Engineer: The target is a four helix bundle protein from Gemmatimonadaceae: MTHNPLSLKVVQRAFALSVDVHRMADQAQDAMARLSPGMRNQLLRAVNSIALNLAEGAGHASPAKTAAFCNTAIGSCNEVELQLRLARALNIVSADADLLIEDVIEVRKMTFGFRKHVLVKPERP

The starting nanobody, numbered sequentially along its chain, is: QLQLVESGGGLVQAGGSMRLSCAASRNIADMQMGWHRQAPGKQRELVAKILGETIRYADSVKGRFTISRDNTKNTVYLQMNSLKVEDTAVYYCAALDVVLQEYYWGQGTQVTVSS

A model of the two together, with the target as the first chain:
Amino acid sequence: MTHNPLSLKVVQRAFALSVDVHRMADQAQDAMARLSPGMRNQLLRAVNSIALNLAEGAGHASPAKTAAFCNTAIGSCNEVELQLRLARALNIVSADADLLIEDVIEVRKMTFGFRKHVLVKPERP
Amino acid sequence: QLQLVESGGGLVQAGGSMRLSCAASRNIADMQMGWHRQAPGKQRELVAKILGETIRYADSVKGRFTISRDNTKNTVYLQMNSLKVEDTAVYYCAALDVVLQEYYWGQGTQVTVSS
Repeated sequence: MTHNPLSLKVVQRAFALSVDVHRMADQAQDAMARLSPGMRNQLLRAVNSIALNLAEGAGHASPAKTAAFCNTAIGSCNEVELQLRLARALNIVSADADLLIEDVIEVRKMTFGFRKHVLVKPERP
Repeated sequence: QLQLVESGGGLVQAGGSMRLSCAASRNIADMQMGWHRQAPGKQRELVAKILGETIRYADSVKGRFTISRDNTKNTVYLQMNSLKVEDTAVYYCAALDVVLQEYYWGQGTQVTVSS
């Protein structure tokens, strides 16, 4: 069974997170370049990977393939959280980054829930 | 296209209250809506945002400000209580349409808190 990935709540949340992280990274780009070269590119690649993998997984009929994309998205959530915490600890970004950390934690929880939902559903031809 | 029009700003005494409104020109039910502010000489910062049932507040306003929305009126609100001089800023409404993948800003409304 396939879903329209743009209508799935976890995909919508991951997309919003990507936009918010991009905006924060743009505001902090000079500090990132000075204090942690390469961080901006690594952070943006990781946050985009969350939404992209969830959208890819939502489009598959196979629960096993959907779950594998969820696992990749979960790994990207962990990377984003660590990089946001690092940027915060280095004073590259303000305390507003803590809100993005809360957001990525929520997306990760929703991704676990989506994976669980898919794995209990019968596979269809 | 989405138009966002803020209203409700003005001058208020410290400790007072004020409610901002942001009227949208079309349905906002599936959008991330937010309030940001920009004080003189500072970068624009997030104040509050809402997407579905999830609401986030900046630490500086938590417990004093409340974001809400009325999807039947396509309007988002920011109730601001216990106002402080440091809340003085231009307040902007923002919308992220997660379906069309577009981001919109209003023109802003000035809030000035006098001591």

Analyst: All structures and binding outcomes here are computed by a structure prediction model, and none is measured.

Engineer: What does Y103R in the binder's CDR3 do?

Analyst: Predicted affinity falls. In the starting design, our baseline, Tyr103 lies against target Arg23 and hydrogen bonds to it. The variant has no reliable modelled pose, but an arginine would plausibly be repelled by that positive neighbour.

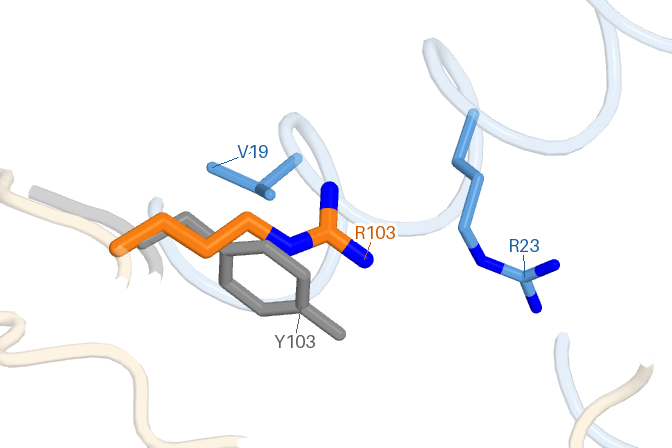
Y103R beside target Val19 and Arg23, with the old side chain gray, the new one orange and target residues blue. The close-ups each come from a single predicted structure, whose polar contacts are dashed; the text goes by what most predictions agree on, which may be fewer bonds.

Engineer: What about L51N, G52S and R56K together in CDR2?

Analyst: They bring a large predicted loss. Binder Leu51 rests on target Arg13, which Gly52 just grazes, while Arg56 forms salt bridges with target Glu102, Asp103 and Glu106. Lysine keeps the charge but may not span those acids as arginine's broad tip does. The variant's placement is uncertain, and no edit can be singled out.

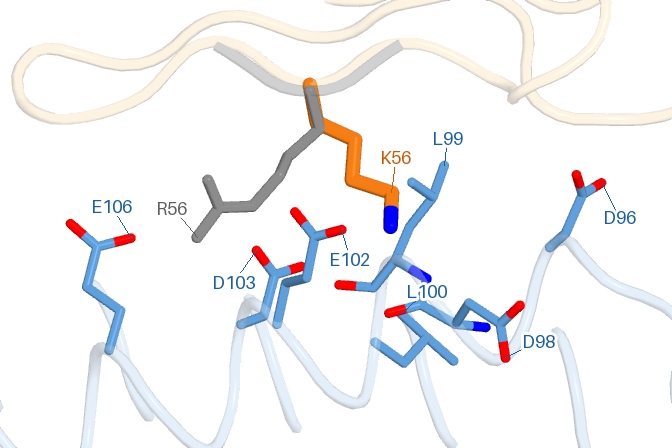
R56K, overlaid on the baseline pose, with target Asp96, Asp98, Leu99, Leu100, Glu102, Asp103 and Glu106.

Engineer: And K49N alone, also in CDR2?

Analyst: It is expected to hurt badly. Binder Lys49 bridges target Asp20 and Asp103. Asparagine is shorter and neutral, so it probably leaves both acids without that partner, though no dependable pose shows where it goes.

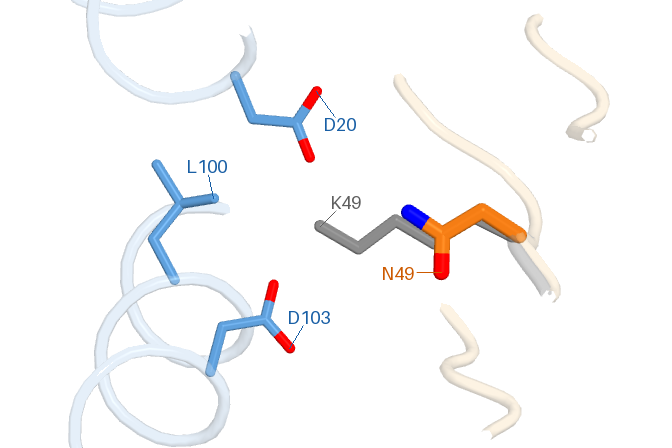
K49N, overlaid on the baseline pose, with target Asp20, Leu100 and Asp103.

Engineer: How does Q101V in CDR3 fare?

Analyst: Predicted affinity drops. Binder Gln101 leans on target Phe15. Valine might seem a natural partner for that ring, but its short, branched side chain may suit this loop position poorly. Its own contacts are unresolved.

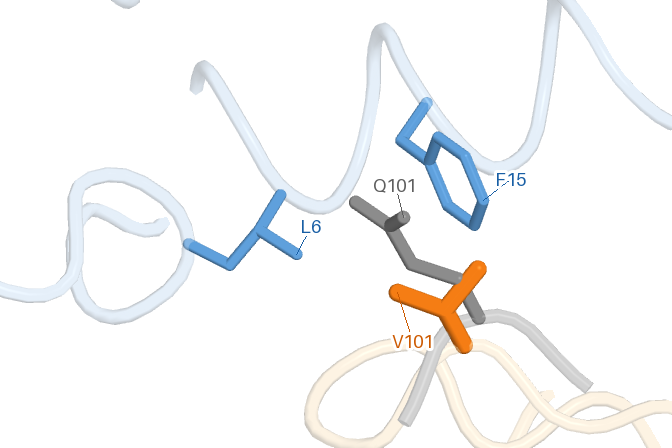
Q101V with target Leu6 and Phe15.

Engineer: What happens with T54S and R56E in CDR2?

Analyst: Predicted affinity falls sharply, and no convincing complex emerges. Binder Thr54 hydrogen bonds to target Arg13 and Glu106, which serine could in principle still do. Glutamate at 56 would face the acids that Arg56 pairs with, so repulsion is a likely contributor, although the edits are not separated.

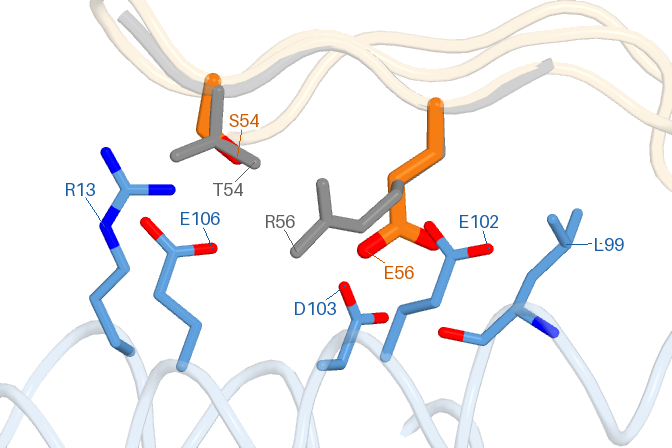
R56E and T54S, overlaid on the baseline pose, with target Arg13, Leu99, Glu102, Asp103 and Glu106.

Engineer: Suppose L51K in CDR2 comes with V98N in CDR3?

Analyst: The predicted loss is large. Binder Leu51 meets target Arg13 through packing and a backbone hydrogen bond, and Val98 sits against target Gln12 and Phe15. Without a trustworthy pose, I can only infer that lysine brings an unwelcome positive charge near Arg13, that asparagine gives up nonpolar contact, or both.

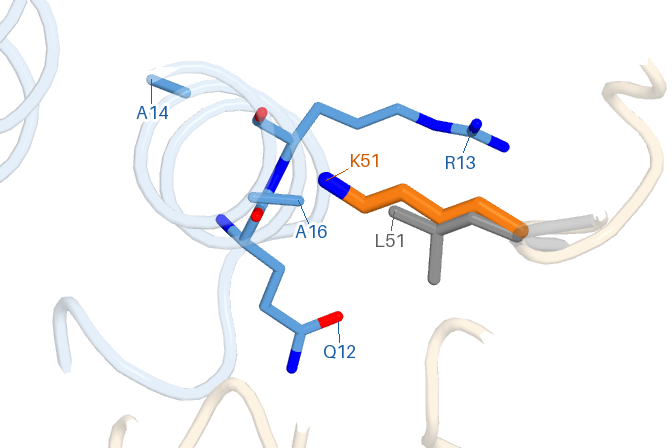
L51K, overlaid on the baseline pose, with target Gln12, Arg13, Ala14 and Ala16.

Engineer: What does Y103W do in CDR3?

Analyst: It is expected to hurt considerably, so the starting design remains the baseline. Tryptophan is aromatic too, but is bulkier and lacks tyrosine's hydroxyl. It may disturb the contact with target Arg23 in this particular binder, though the variant cannot be placed with confidence.

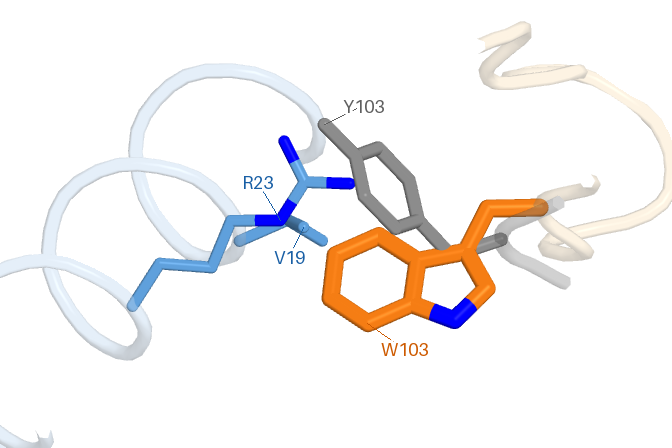
Y103W with target Val19 and Arg23.

Engineer: And Q32F in CDR1?

Analyst: Predicted affinity rises, and this variant becomes the baseline. Binder Gln32 hydrogen bonds to target Asp20, whereas Phe32 lies across target Gln12, Arg13 and Ala16. Alanine's small side chain probably leaves room for a ring between the longer ones. Covering that patch seems to outweigh some costs: binder Leu51 loses its backbone hydrogen bond, Leu96 and Val98 lose some packing, and Arg56 comes near the like-charged target Arg13.

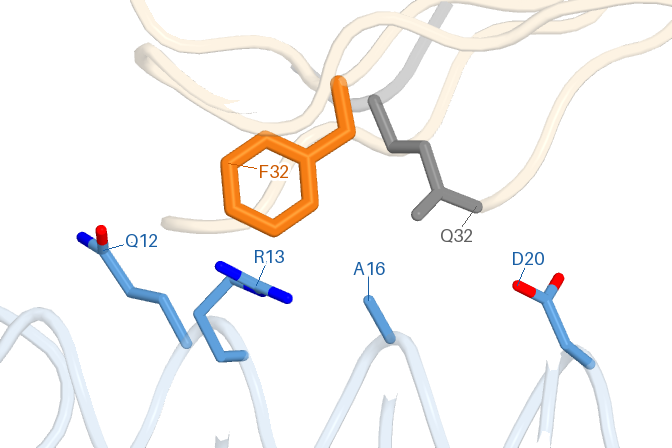
Q32F with target Gln12, Arg13, Ala16 and Asp20.

Engineer: What about K49H in CDR2 with L96F and V99I in CDR3?

Analyst: Together they give a steep predicted loss, with no settled pose. Histidine is mostly neutral and would probably weaken the Lys49 salt bridges. Binder Leu96 fits against target Phe15 and Ala16, where phenylalanine might be crowded, while Val99 has no consistent contact. Each edit's share is unknown.

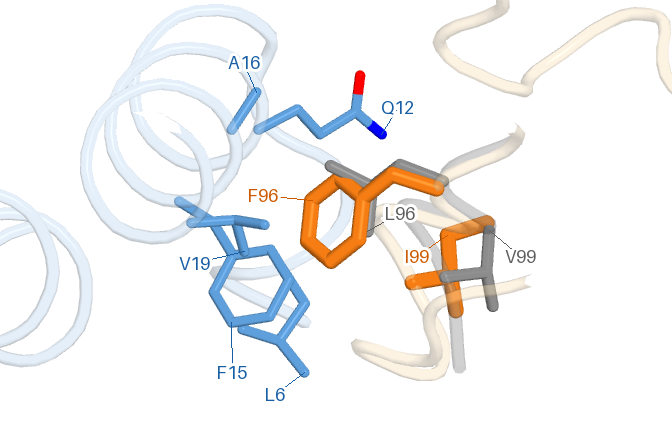
L96F and V99I, overlaid on the baseline pose, with target Leu6, Gln12, Phe15, Ala16 and Val19.

Engineer: How about R56N in CDR2 with L96E and Y103L in CDR3?

Analyst: Predicted affinity falls a long way. The new contacts are uncertain, but each edit has a plausible cost. Asparagine cannot make Arg56's salt bridges, glutamate puts a charge by the nonpolar target Phe15 and Ala16, and leucine removes the ring now resting on target Val19 and Arg23.

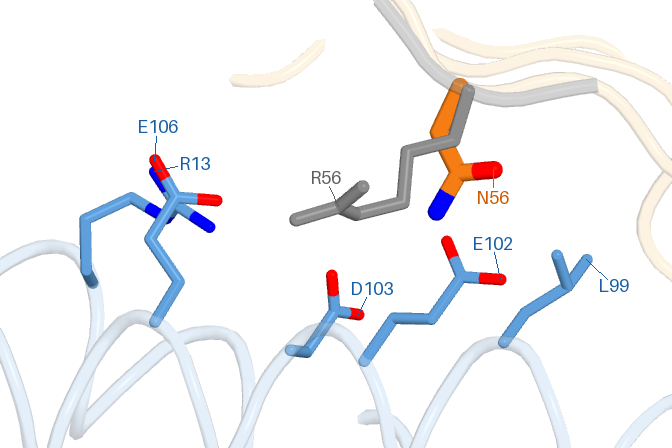
R56N, overlaid on the baseline pose, with target Arg13, Leu99, Glu102, Asp103 and Glu106.

Engineer: And T54S in CDR2 paired with V99D in CDR3?

Analyst: The pair is expected to hurt. Serine lacks the methyl group that may orient Thr54 toward target Arg13 and Glu106. Binder Val99 has no regular partner to lose, and the variant's pose is unclear, so the contacts do not settle the cause.

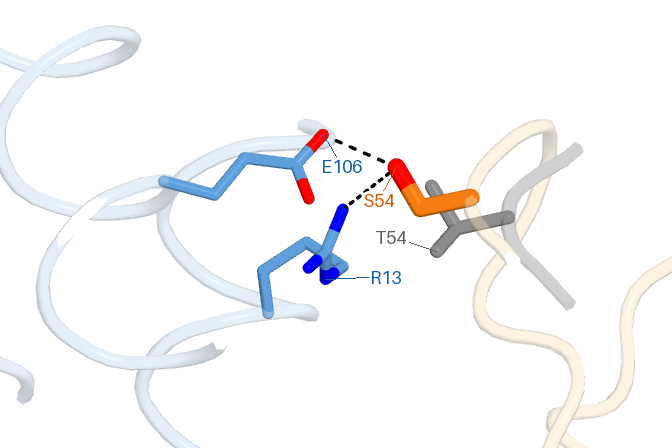
T54S with target Arg13 and Glu106.

Engineer: What comes of R56S and A58K in CDR2 plus Y103R in CDR3?

Analyst: A heavy predicted loss, without a reliable pose. Serine cannot pair with the acidic patch as Arg56 does, and Arg103 would again face target Arg23. Binder Ala58 only brushes target Leu99, and a lysine there evidently does not rescue the combination.

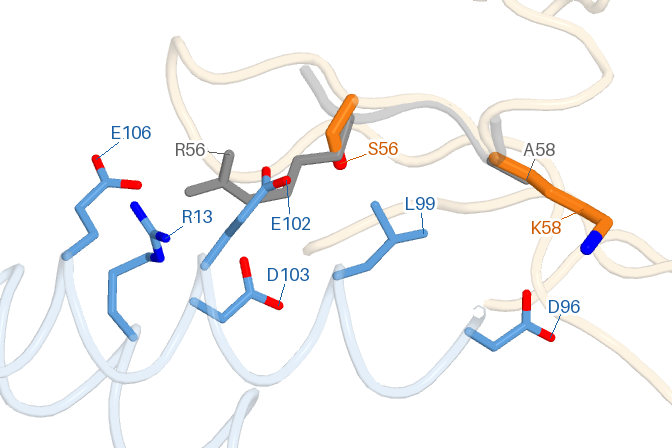
R56S and A58K, overlaid on the baseline pose, with target Arg13, Asp96, Leu99, Glu102, Asp103 and Glu106.

Engineer: What about F32Q, L51F and Y103W, one in each CDR?

Analyst: Predicted affinity is about unchanged, and the baseline stays. Binder Gln32 regains its hydrogen bond to target Asp20, while Phe51 takes over the Gln12, Arg13 and Ala16 patch. Trp103 touches target Arg23 but loses Val19. This variant differs from the earlier Y103W variant only by L51F and fares much better, which suggests that a ring can usefully cover the patch from position 51 too.

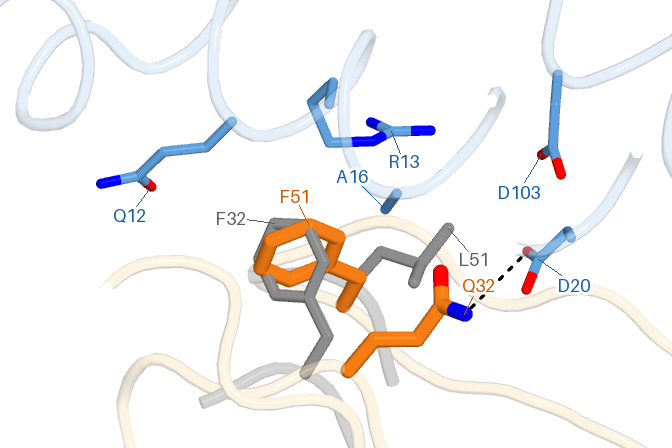
L51F and F32Q with target Gln12, Arg13, Ala16, Asp20 and Asp103.

Engineer: How does Q101R in CDR3 fare?

Analyst: It yields a predicted gain and joins the baseline. Binder Gln101 contacts target Leu6 and Phe15 at this stage, and Arg101 keeps only Phe15. No new salt bridge appears, so the contacts leave the gain unexplained.

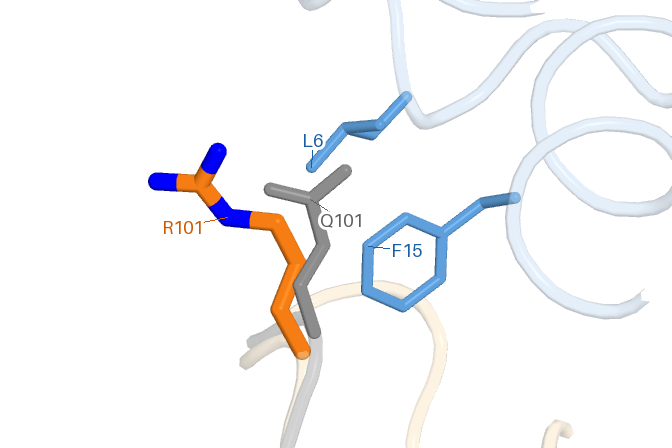
Q101R with target Leu6 and Phe15.

Engineer: Suppose F32Q in CDR1 comes with G52Q in CDR2?

Analyst: That is expected to help, and both edits carry forward. Binder Gly52 has no stable contact, but Gln52 lies along target Lys9 and Arg13, hydrogen bonding to Gln12 and the Lys9 backbone. Gln32 trades the ring's packing for the bond to target Asp20. Elsewhere, binder Thr54, Leu96 and Val98 gain packing while Leu46 leaves target Leu99. The added hydrogen bonds may explain the result, but the credit belongs to the pair.

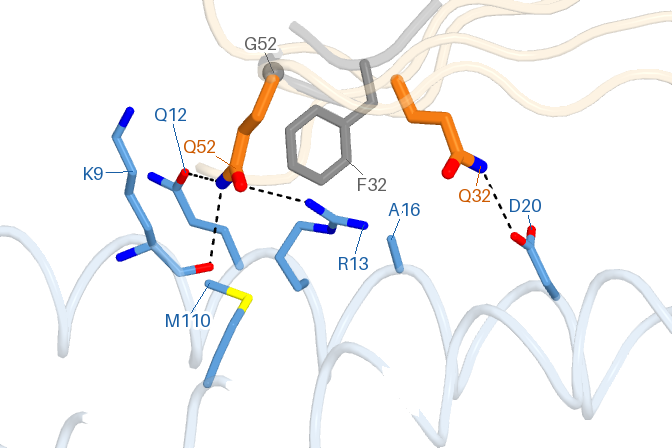
F32Q and G52Q with target Lys9, Gln12, Arg13, Ala16, Asp20 and Met110.

Engineer: What does T54N do in CDR2?

Analyst: Predicted affinity falls. Binder Thr54 both packs against and hydrogen bonds to target Arg13 and Glu106. Asn54 still touches Arg13 but bonds to target Asp103 instead, apparently a poor exchange for linking two helices.

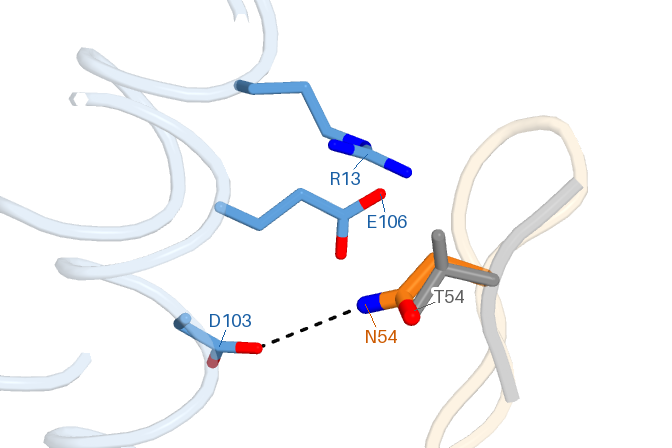
T54N with target Arg13, Asp103 and Glu106.

Engineer: And L51F in CDR2 with V99A and R101S in CDR3?

Analyst: The result is a predicted gain and a new baseline. Binder Leu51 reaches only target Arg13, while Phe51 also covers Gln12 and Ala16. Ala99 loses valine's faint contact with Gln12, and Ser101 merely skims target Phe15, where arginine rested. Binder Leu46 returns to target Leu99 and Lys62 pairs with target Glu102, though Gln52 loses its bond to the Lys9 backbone. The ring is a plausible contributor, but this variant does not isolate it.

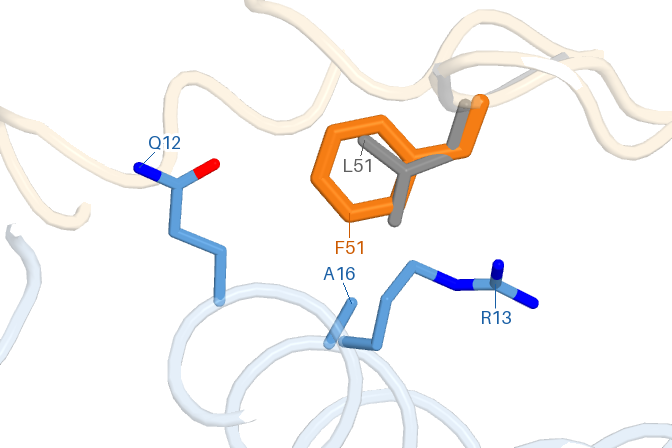
L51F with target Gln12, Arg13 and Ala16.

Engineer: What about Q52D in CDR2?

Analyst: Predicted affinity holds roughly level, so the baseline keeps Gln52. Aspartate forms a salt bridge with target Lys9 but gives up glutamine's packing and its hydrogen bond to target Gln12. Binder Gln43, Ala58 and Asp59 pick up packing elsewhere, and the changes seem to cancel.

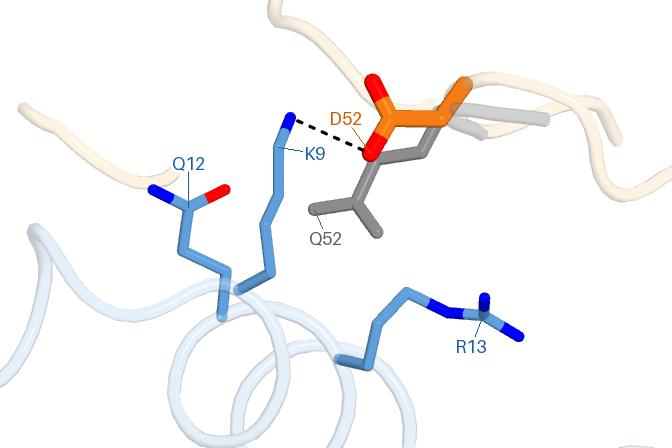
Q52D with target Lys9, Gln12 and Arg13.

Engineer: Which design is best overall?

Analyst: The one that differs from the start by L51F, G52Q, V99A and Q101S. Its predicted affinity is far higher, and its interface is modelled with confidence: QLQLVESGGGLVQAGGSMRLSCAASRNIADMQMGWHRQAPGKQRELVAKIFQETIRYADSVKGRFTISRDNTKNTVYLQMNSLKVEDTAVYYCAALDVALSEYYWGQGTQVTVSS

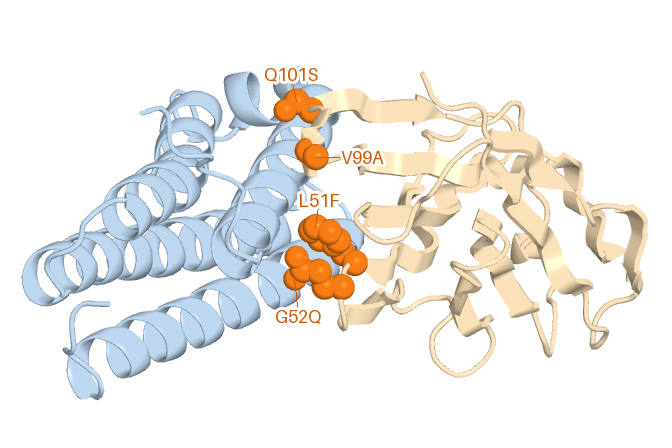
The whole final complex, with the target pale blue, the binder pale orange and side chains that differ from the start as orange spheres.

Engineer: What does this target want from a binder?

Analyst: The predictions favor long, positive side chains facing its acids: binder Lys49 between target Asp20 and Asp103, and Arg56 against target Glu102, Asp103 and Glu106. Every variant replacing either shows a large predicted loss, although only Lys49 is changed alone. Beside them, binder Thr54 supplies a compact hydroxyl side chain linking target Arg13 and Glu106.

They also favor an aromatic ring over target Gln12, Arg13 and Ala16. It can come from binder position 32 or 51, but Phe51 leaves Gln32 available to bond with target Asp20. At binder position 52, glutamine and aspartate serve about equally near target Lys9. In CDR3, nonpolar Leu96 and Val98 cover the surface around target Phe15, Ala16 and Val19, and Tyr103 rests on target Val19 and Arg23. Binder positions 99 and 101 contribute little direct contact in the best design, though valine at 101 is expected to hurt.

The predictions argue against removing or reversing the charges at binder positions 49 and 56, and against asparagine at 54 or arginine at 103. Tryptophan at 103 appears tolerated only in the variant that also carries Phe51. More tentatively, since these edits come in groups, they disfavor polar or charged replacements at 51, 96 and 98.